# Mutating a minibinder against a C-terminal sorting domain

A phenylalanine stood out from a strand of the target, offering an aromatic surface in a site that also held lysines and arginines. The target was a secretion system C-terminal sorting domain-containing protein from an Ignavibacteriota bacterium, and the binder was a 91-residue minibinder.

Target sequence: MGKTMEEILPTEFQLKQNYPNPFKERTTIKFCVRDKARIGVEVFDSGRNKVETLVKEIKEAGTYKVEFNAKELANGIYFYRLQAGDFIETKKMVLLR

Starting binder sequence: MKTKEEKLEELKRRKRKIAEKLKKDGPSEEAVERFITAFAYFIAEVDDDDDEEMIDFLFNHNFGFDIDNFTIEQLDNMLKFVDMLIEKLKQ

The two are predicted to dock like this:
Amino acid sequence: MGKTMEEILPTEFQLKQNYPNPFKERTTIKFCVRDKARIGVEVFDSGRNKVETLVKEIKEAGTYKVEFNAKELANGIYFYRLQAGDFIETKKMVLLR
Amino acid sequence: MKTKEEKLEELKRRKRKIAEKLKKDGPSEEAVERFITAFAYFIAEVDDDDDEEMIDFLFNHNFGFDIDNFTIEQLDNMLKFVDMLIEKLKQ
């Protein structure tokens, strides 16, 4: 019987630092889901304006990654936030072309 | 790959260079670019997930890294911010 990816599950909700950082155009955001939850991952600029919603759906336990594309955004400091029920964590990322 | 300490020392060095040029005749575009780059890399390495003062400061100062439109006032504010960061890191 072979093993599946579900046998290596996260033990906590976690938001990880984006890579690359700083980034020029695209960066990858990873997060861990401890148990099934409605997941929100959102990006904000330095003025607290929402730039994009990267994830808004129910996800099973597991480790996930999403790509953020800066498109035509100005260089600067941006923030990304994971919300999973009562769990909320925010990290910063730096766009520098 | 530079360590956090090495990046901080590079930022301090470039901050000092810019401050000296401001006292005389203004920094060159190249010097500003190098300082902005050093600042960006340092900020990217600062672990401030639970530092509410740091997050609020970043939100309140509306940093843009556009060298072509970077004003002397914005540069002076960035130099003051770097001094604040250095002081916090000594705690």

All structures and effects came from computation, not from experiment. Each design was made from, and compared with, the parent sequence, meaning the best binder up to that point. Mutations always refer to the binder.

## Phe59Glu/Phe63Tyr

Binder Phe59, in helix 3, rested against target Arg48 and Phe79, while loop residue Phe63 grazed target Ser46, Gly76 and Ile77. The pair was strongly disfavored by the calculation, and no reliable complex emerged. A carboxylate beside the target's aromatic ring may have been costly, although the added hydroxyl at 63 could also have contributed.

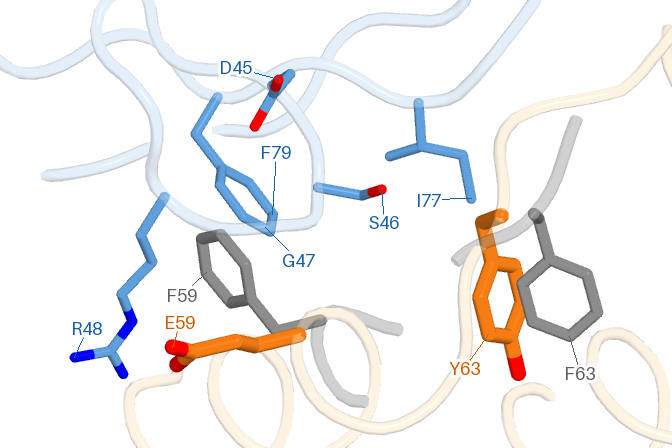
Phe59Glu/Phe63Tyr near target Arg48, Ile77 and Phe79, with old side chains in gray, new ones in orange and target residues in blue. Throughout, dashed lines are the polar contacts of just the one model drawn; the description keeps to bonds found in a majority of the models.

## Ile43Asp

In helix 2, binder Ile43 lay against target Lys92 and Val94. Aspartate was predicted to weaken binding greatly, leaving the binder without a dependable placement. Despite the nearby lysine, this spot probably called for a hydrocarbon to cover the valine and the lysine's aliphatic stem.

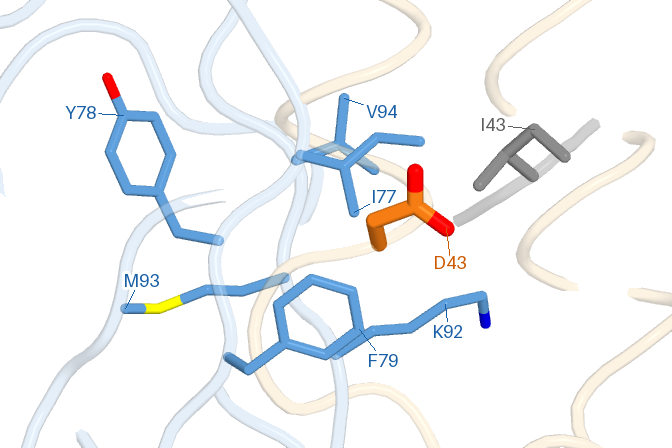
Ile43Asp, overlaid on the parent's pose, beside target Lys92 and Val94.

## Gly64Asn

Gly64, in a binder loop, only brushed target Asn75. The mutation was predicted to be harmless, and the parent sequence was kept. Asparagine lightly touched target Ala74 and Asn75, and binder His61 gained a backbone hydrogen bond to target Ser46. These peripheral contacts apparently added little.

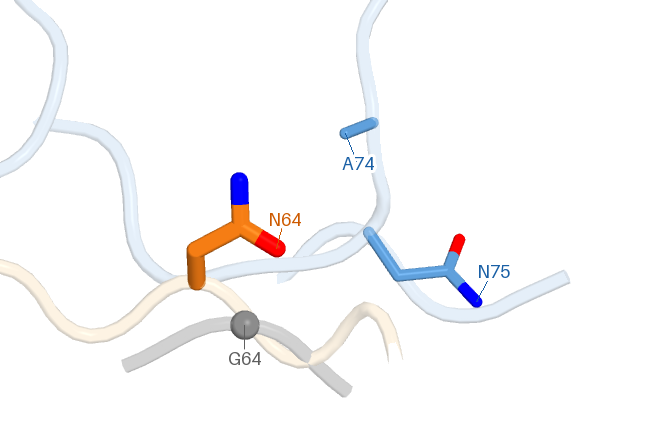
Gly64Asn beside target Ala74 and Asn75.

## Asp49Tyr/Phe65Val

Both positions were in binder loops: Asp49 formed a salt bridge with target Lys91, and Phe65 covered target Asn75, Gly76 and Ile77. Together the mutations were computed to be highly unfavorable, with no trustworthy model of the complex. The lost charge pair, the smaller side chain at 65, or both could have been responsible.

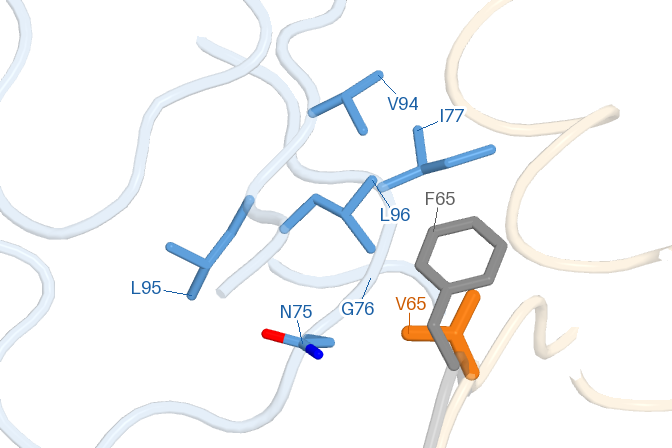
Phe65Val near target Asn75, Gly76 and Ile77.

## Ile55Trp/Phe59His

In helix 3, binder Ile55 scarcely reached target Phe79, while Phe59 contacted target Arg48 and Phe79. This design was predicted to strengthen binding and became the parent sequence.

Trp55 spread across target Phe44, Ser46, Arg48, Phe79 and Thr90 and hydrogen-bonded to the Ser46 backbone. His59 met target Gly47 and bonded to its backbone. Salt bridges also appeared from binder Asp47 to target Lys91 and from binder Glu52 to target Arg48. An indole offers both a broad nonpolar face and a hydrogen bond donor, which plausibly suited this mixed surface, but neither mutation was tested alone.

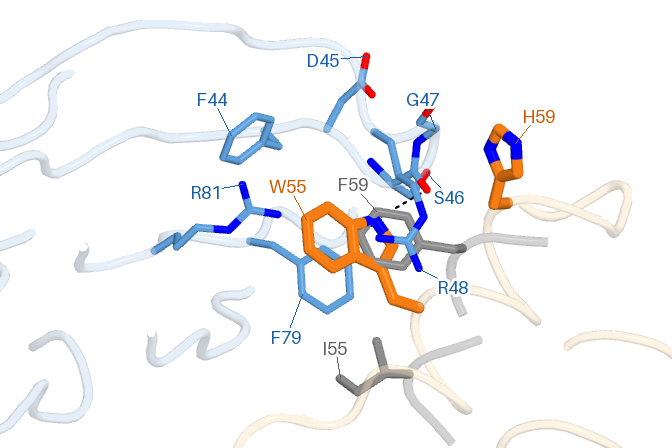
Ile55Trp/Phe59His among target Phe44, Ser46, Gly47, Arg48 and Phe79.

## Ala44Phe/Asp56Ala

Binder Ala44, in helix 2, sat against target Asn21 and Pro22, and Asp56, in helix 3, paired with target Arg48. The calculation heavily disfavored the combination and could not place the binder with confidence. The ring may have crowded the target loop, and the alanine could not replace the salt bridge.

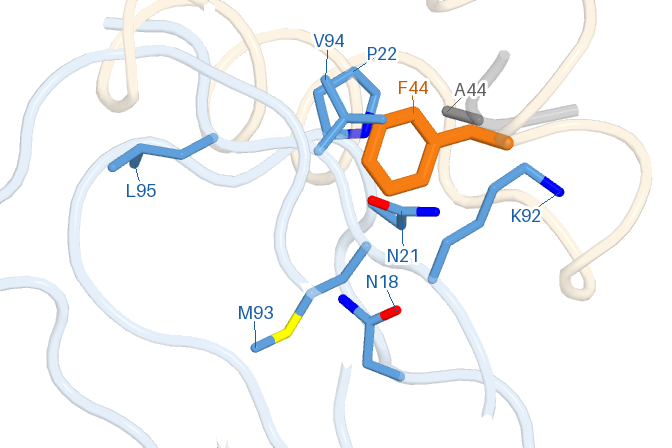
Ala44Phe, overlaid on the parent's pose, near target Asn21, Pro22 and Val94.

## Asp66Glu

Loop residue Asp66 of the binder had no lasting contact with the target. Glutamate was favored by the calculation and was carried forward. It hydrogen-bonded to target Asn75, suggesting that the extra methylene brought the same charge within reach of the amide. Elsewhere, binder Asp50 gained contact with target Thr90, while His59 lost its bond to target Gly47.

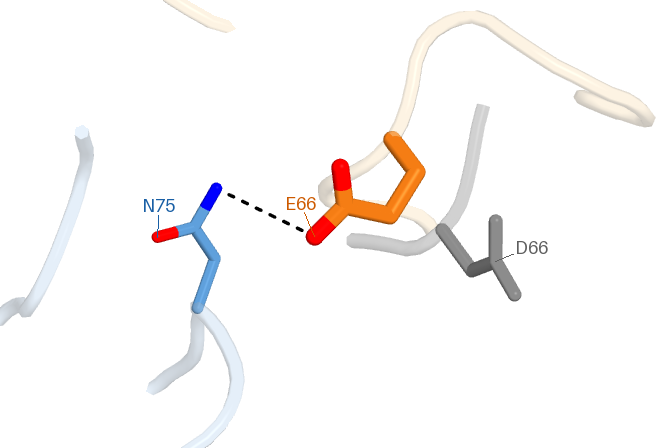
Asp66Glu beside target Asn75.

## Ala44Lys

The methyl group of binder Ala44 still nestled against target Asn21 and Pro22. Lysine was predicted to be very harmful, and no convincing bound arrangement was found. As the only mutation, it implicated position 44 directly: a long, charged side chain probably could not fit so close to the target loop.

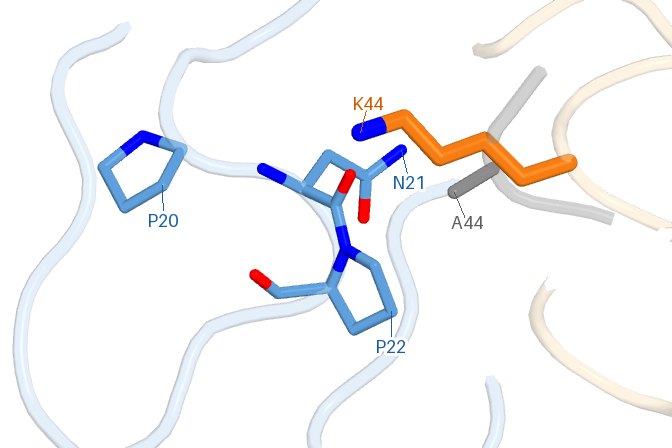
Ala44Lys, overlaid on the parent's pose, by target Pro20, Asn21 and Pro22.

## Val46Asn/Trp55Ile

Binder Val46, in a loop, made a backbone hydrogen bond to target Lys92. Trp55 contacted target Phe44, Ser46, Arg48 and Phe79 and, in this parent, bonded to the backbone of target Asp45. The double mutation was computed to be severely unfavorable.

The binder shifted, Asn46 made no persistent contact, and Ile55 retained only target Arg48 and Phe79. Binder Ile43 and Ala44 also lost contact with target Val94 and Pro22, respectively, and the salt bridge from binder Asp47 broke. The result was consistent with an anchoring role for tryptophan, though the loop mutation may have shared the blame.

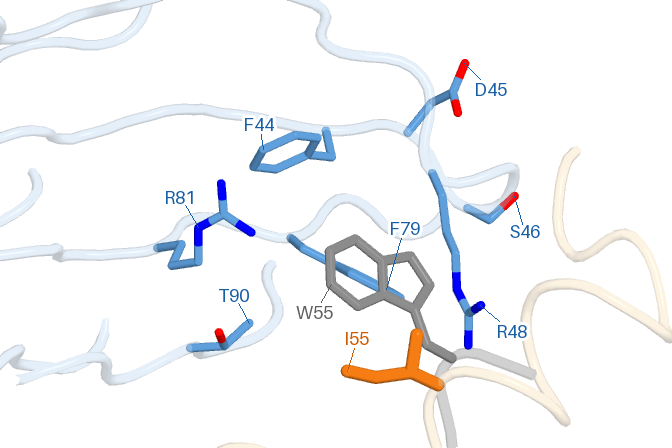
Trp55Ile among target Phe44, Asp45, Ser46, Arg48 and Phe79.

## Ala44Glu

This design placed an acid where binder Ala44 met target Asn21 and Pro22. A large weakening of binding was predicted, with no well-defined complex. Since both charges had now fared badly here, bulk or the burial of any charge seemed a likelier cause than its sign.

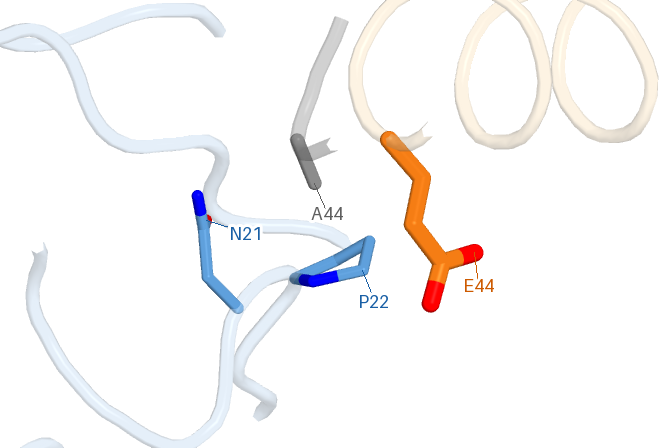
Ala44Glu, overlaid on the parent's pose, next to target Asn21 and Pro22.

## Asp47Asn/Glu66Met

In the binder's loops, Asp47 touched target Gln17 and paired with target Lys91, while Glu66 hydrogen-bonded to target Asn75. Replacing both was strongly disfavored by the calculation, which left the binder's position uncertain. Asparagine cannot form a salt bridge and methionine is a poor hydrogen bond partner, so either loss might have mattered.

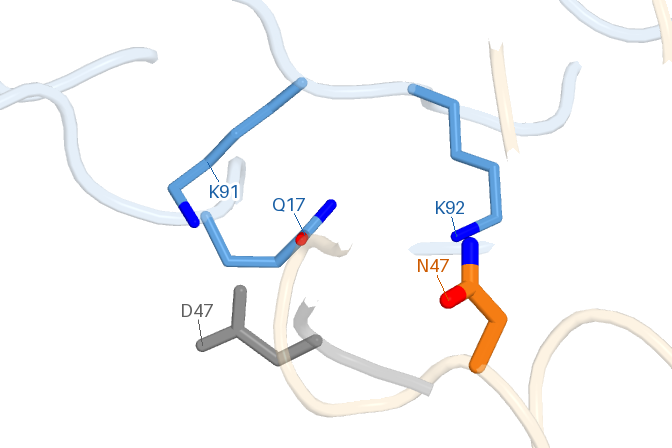
Asp47Asn, overlaid on the parent's pose, near target Gln17, Lys91 and Lys92.

## Asp48Ser/Glu52Arg

Binder Asp48, in a loop, made only glancing contact with target Lys91, and Glu52, in helix 3, formed a salt bridge with target Arg48. The pair was computed to be unfavorable. Ser48 hydrogen-bonded to target Lys92, but Arg52 hardly met the target arginine, and binder Asp49 lost its salt bridge to target Lys91. Making the binder less acidic probably suited this basic surface poorly.

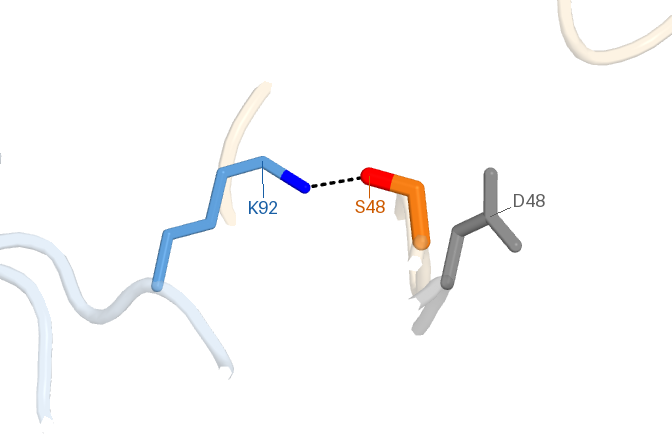
Asp48Ser beside target Lys92.

## Glu29Lys/Asp51Val

Neither binder Glu29, in helix 2, nor Asp51, in helix 3, held a consistent target contact. The mutations were predicted to be helpful, and this design became the parent sequence.

Lys29 stayed out of contact, whereas Val51 settled against target Phe79, Thr90 and Lys91. Binder Asp48 formed a salt bridge to that lysine as Asp47 lost its own, Ile43 gained a backbone hydrogen bond to target Lys92, and Asp49 no longer lay near the like charge of target Glu89. The new nonpolar contact made valine the likelier contributor, though it was not tested separately.

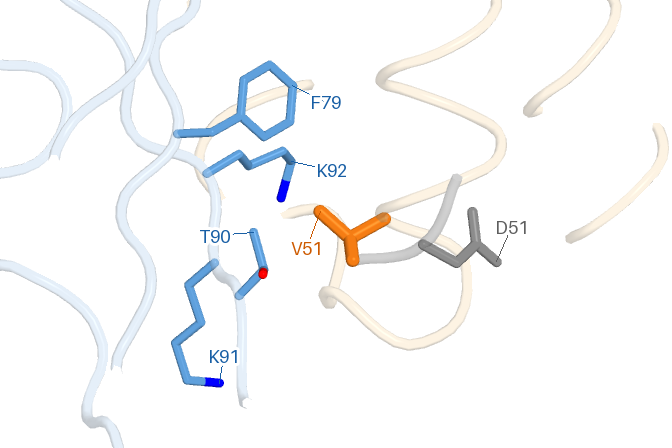
Asp51Val among target Phe79, Thr90, Lys91 and Lys92.

## Leu58Ile/Phe65Leu

Binder Leu58, in helix 3, leaned on target Ile77 and Phe79. Phe65 covered target Asn75, Gly76 and Ile77, with a backbone hydrogen bond to Asn75. The pair was computed to be about neutral and was not adopted. Ile58 kept only target Ile77, and Leu65 kept target Asn75 and Gly76. The contacts did not explain why these losses cost so little.

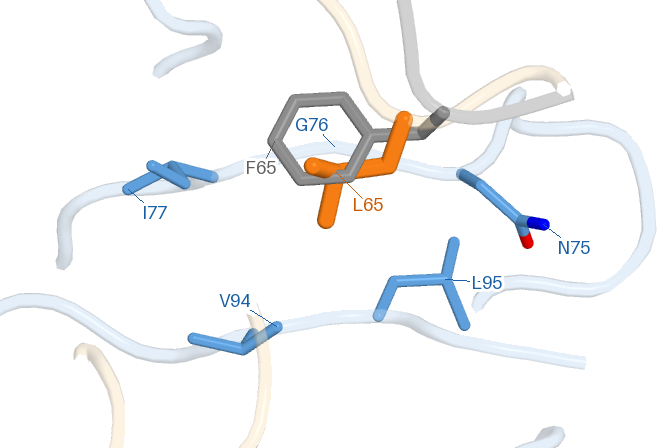
Phe65Leu near target Asn75, Gly76 and Ile77.

## Ser28Asp

Ser28 occupied a binder loop away from the target. The calculation neither favored nor disfavored aspartate, so the parent sequence stood. The new residue also made no regular contact, which probably explained the result, although binder Trp55 lost a contact with target Arg81.

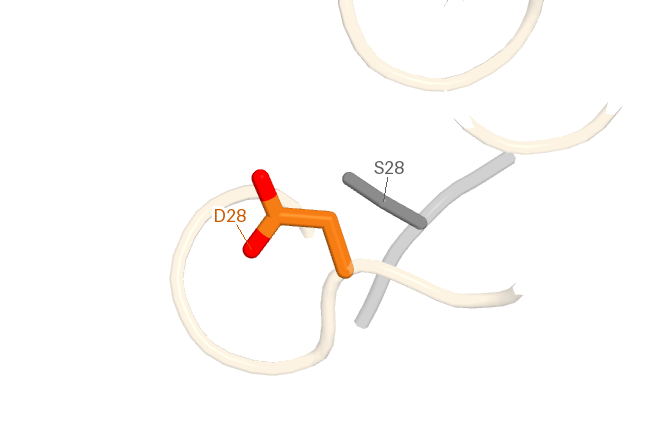
Ser28Asp, with no target residue close enough to be drawn.

## Ala44Asp/Asp56Glu

Binder Ala44 adjoined target Asn21 and Pro22, and Asp56 paired with target Arg48. Changing both was predicted to weaken binding sharply.

Asp44 hydrogen-bonded to target Asn21, but binder Ala40 and Tyr41 lost their contacts with target Leu96 and Pro22, respectively. Glu56 only skimmed target Arg48, and binder Asp48 came near the like-charged target Glu89. As with the other replacements for Ala44, a larger side chain may have disturbed the seating of helix 2, here with a lost salt bridge as well.

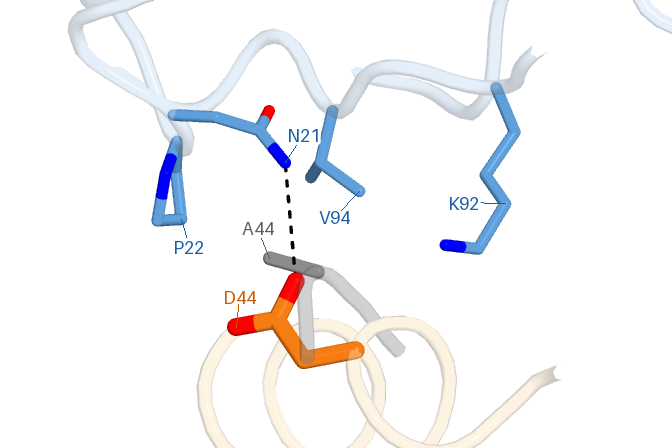
Ala44Asp near target Asn21, Pro22, Lys92 and Val94.

## Phe65Tyr

Binder Phe65 lay over target Asn75, Gly76 and Ile77 and bonded to Asn75 through its backbone. Tyrosine was predicted to leave binding essentially unchanged and was not retained. It hydrogen-bonded to the backbones of target Gly76 and Leu95, but the Ile77 contact and the bond to Asn75 disappeared. Gains and losses may have canceled.

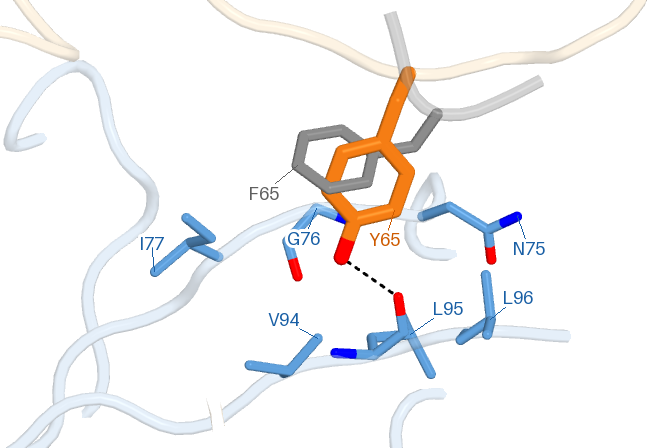
Phe65Tyr near target Asn75, Gly76, Ile77 and Leu95.

## The resulting binder and what the target wants

The best design combined Glu29Lys/Asp51Val/Ile55Trp/Phe59His/Asp66Glu. It was computed to be far more favorable than the starting binder, and its interface was modeled with confidence.

Final binder sequence: MKTKEEKLEELKRRKRKIAEKLKKDGPSKEAVERFITAFAYFIAEVDDDDVEEMWDFLHNHNFGFEIDNFTIEQLDNMLKFVDMLIEKLKQ

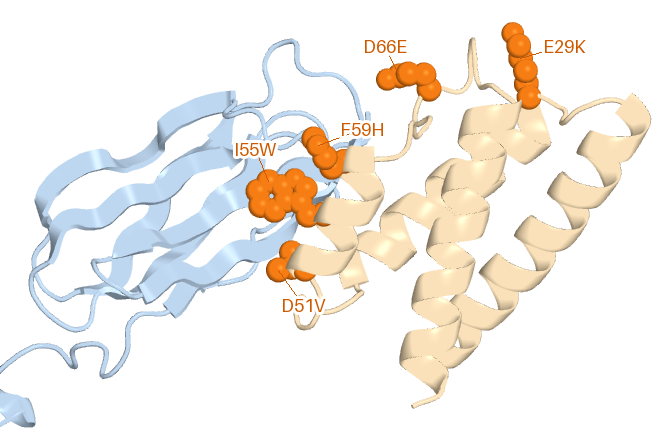
The final complex, with the target in pale blue, the binder in pale orange and the side chains that differ from the start as orange spheres.

The predictions favored nonpolar coverage around target Phe79, supplied by binder Val51, Trp55 and Leu58, with the tryptophan and His59 also bonding to the backbone of the adjacent target loop. On helix 2, they favored a hydrophobic residue at 43, against target Ile77, Lys92 and Val94, and a small alanine at 44, against target Asn21 and Pro22.

Around this core, the favored design placed binder Asp48 by target Lys91 and Lys92, binder Glu52 and Asp56 by target Arg48, and binder Glu66 within reach of target Asn75. Backbone hydrogen bonds tied binder Ile43 and Val46 to target Lys92. Position 65 accommodated phenylalanine, tyrosine or, alongside Leu58Ile, leucine.

The clearest things to avoid, according to the predictions, were aspartate at 43 and larger or charged residues at 44. Designs that removed Trp55 or the acids facing the target's basic residues were also disfavored, although that evidence came only from paired mutations.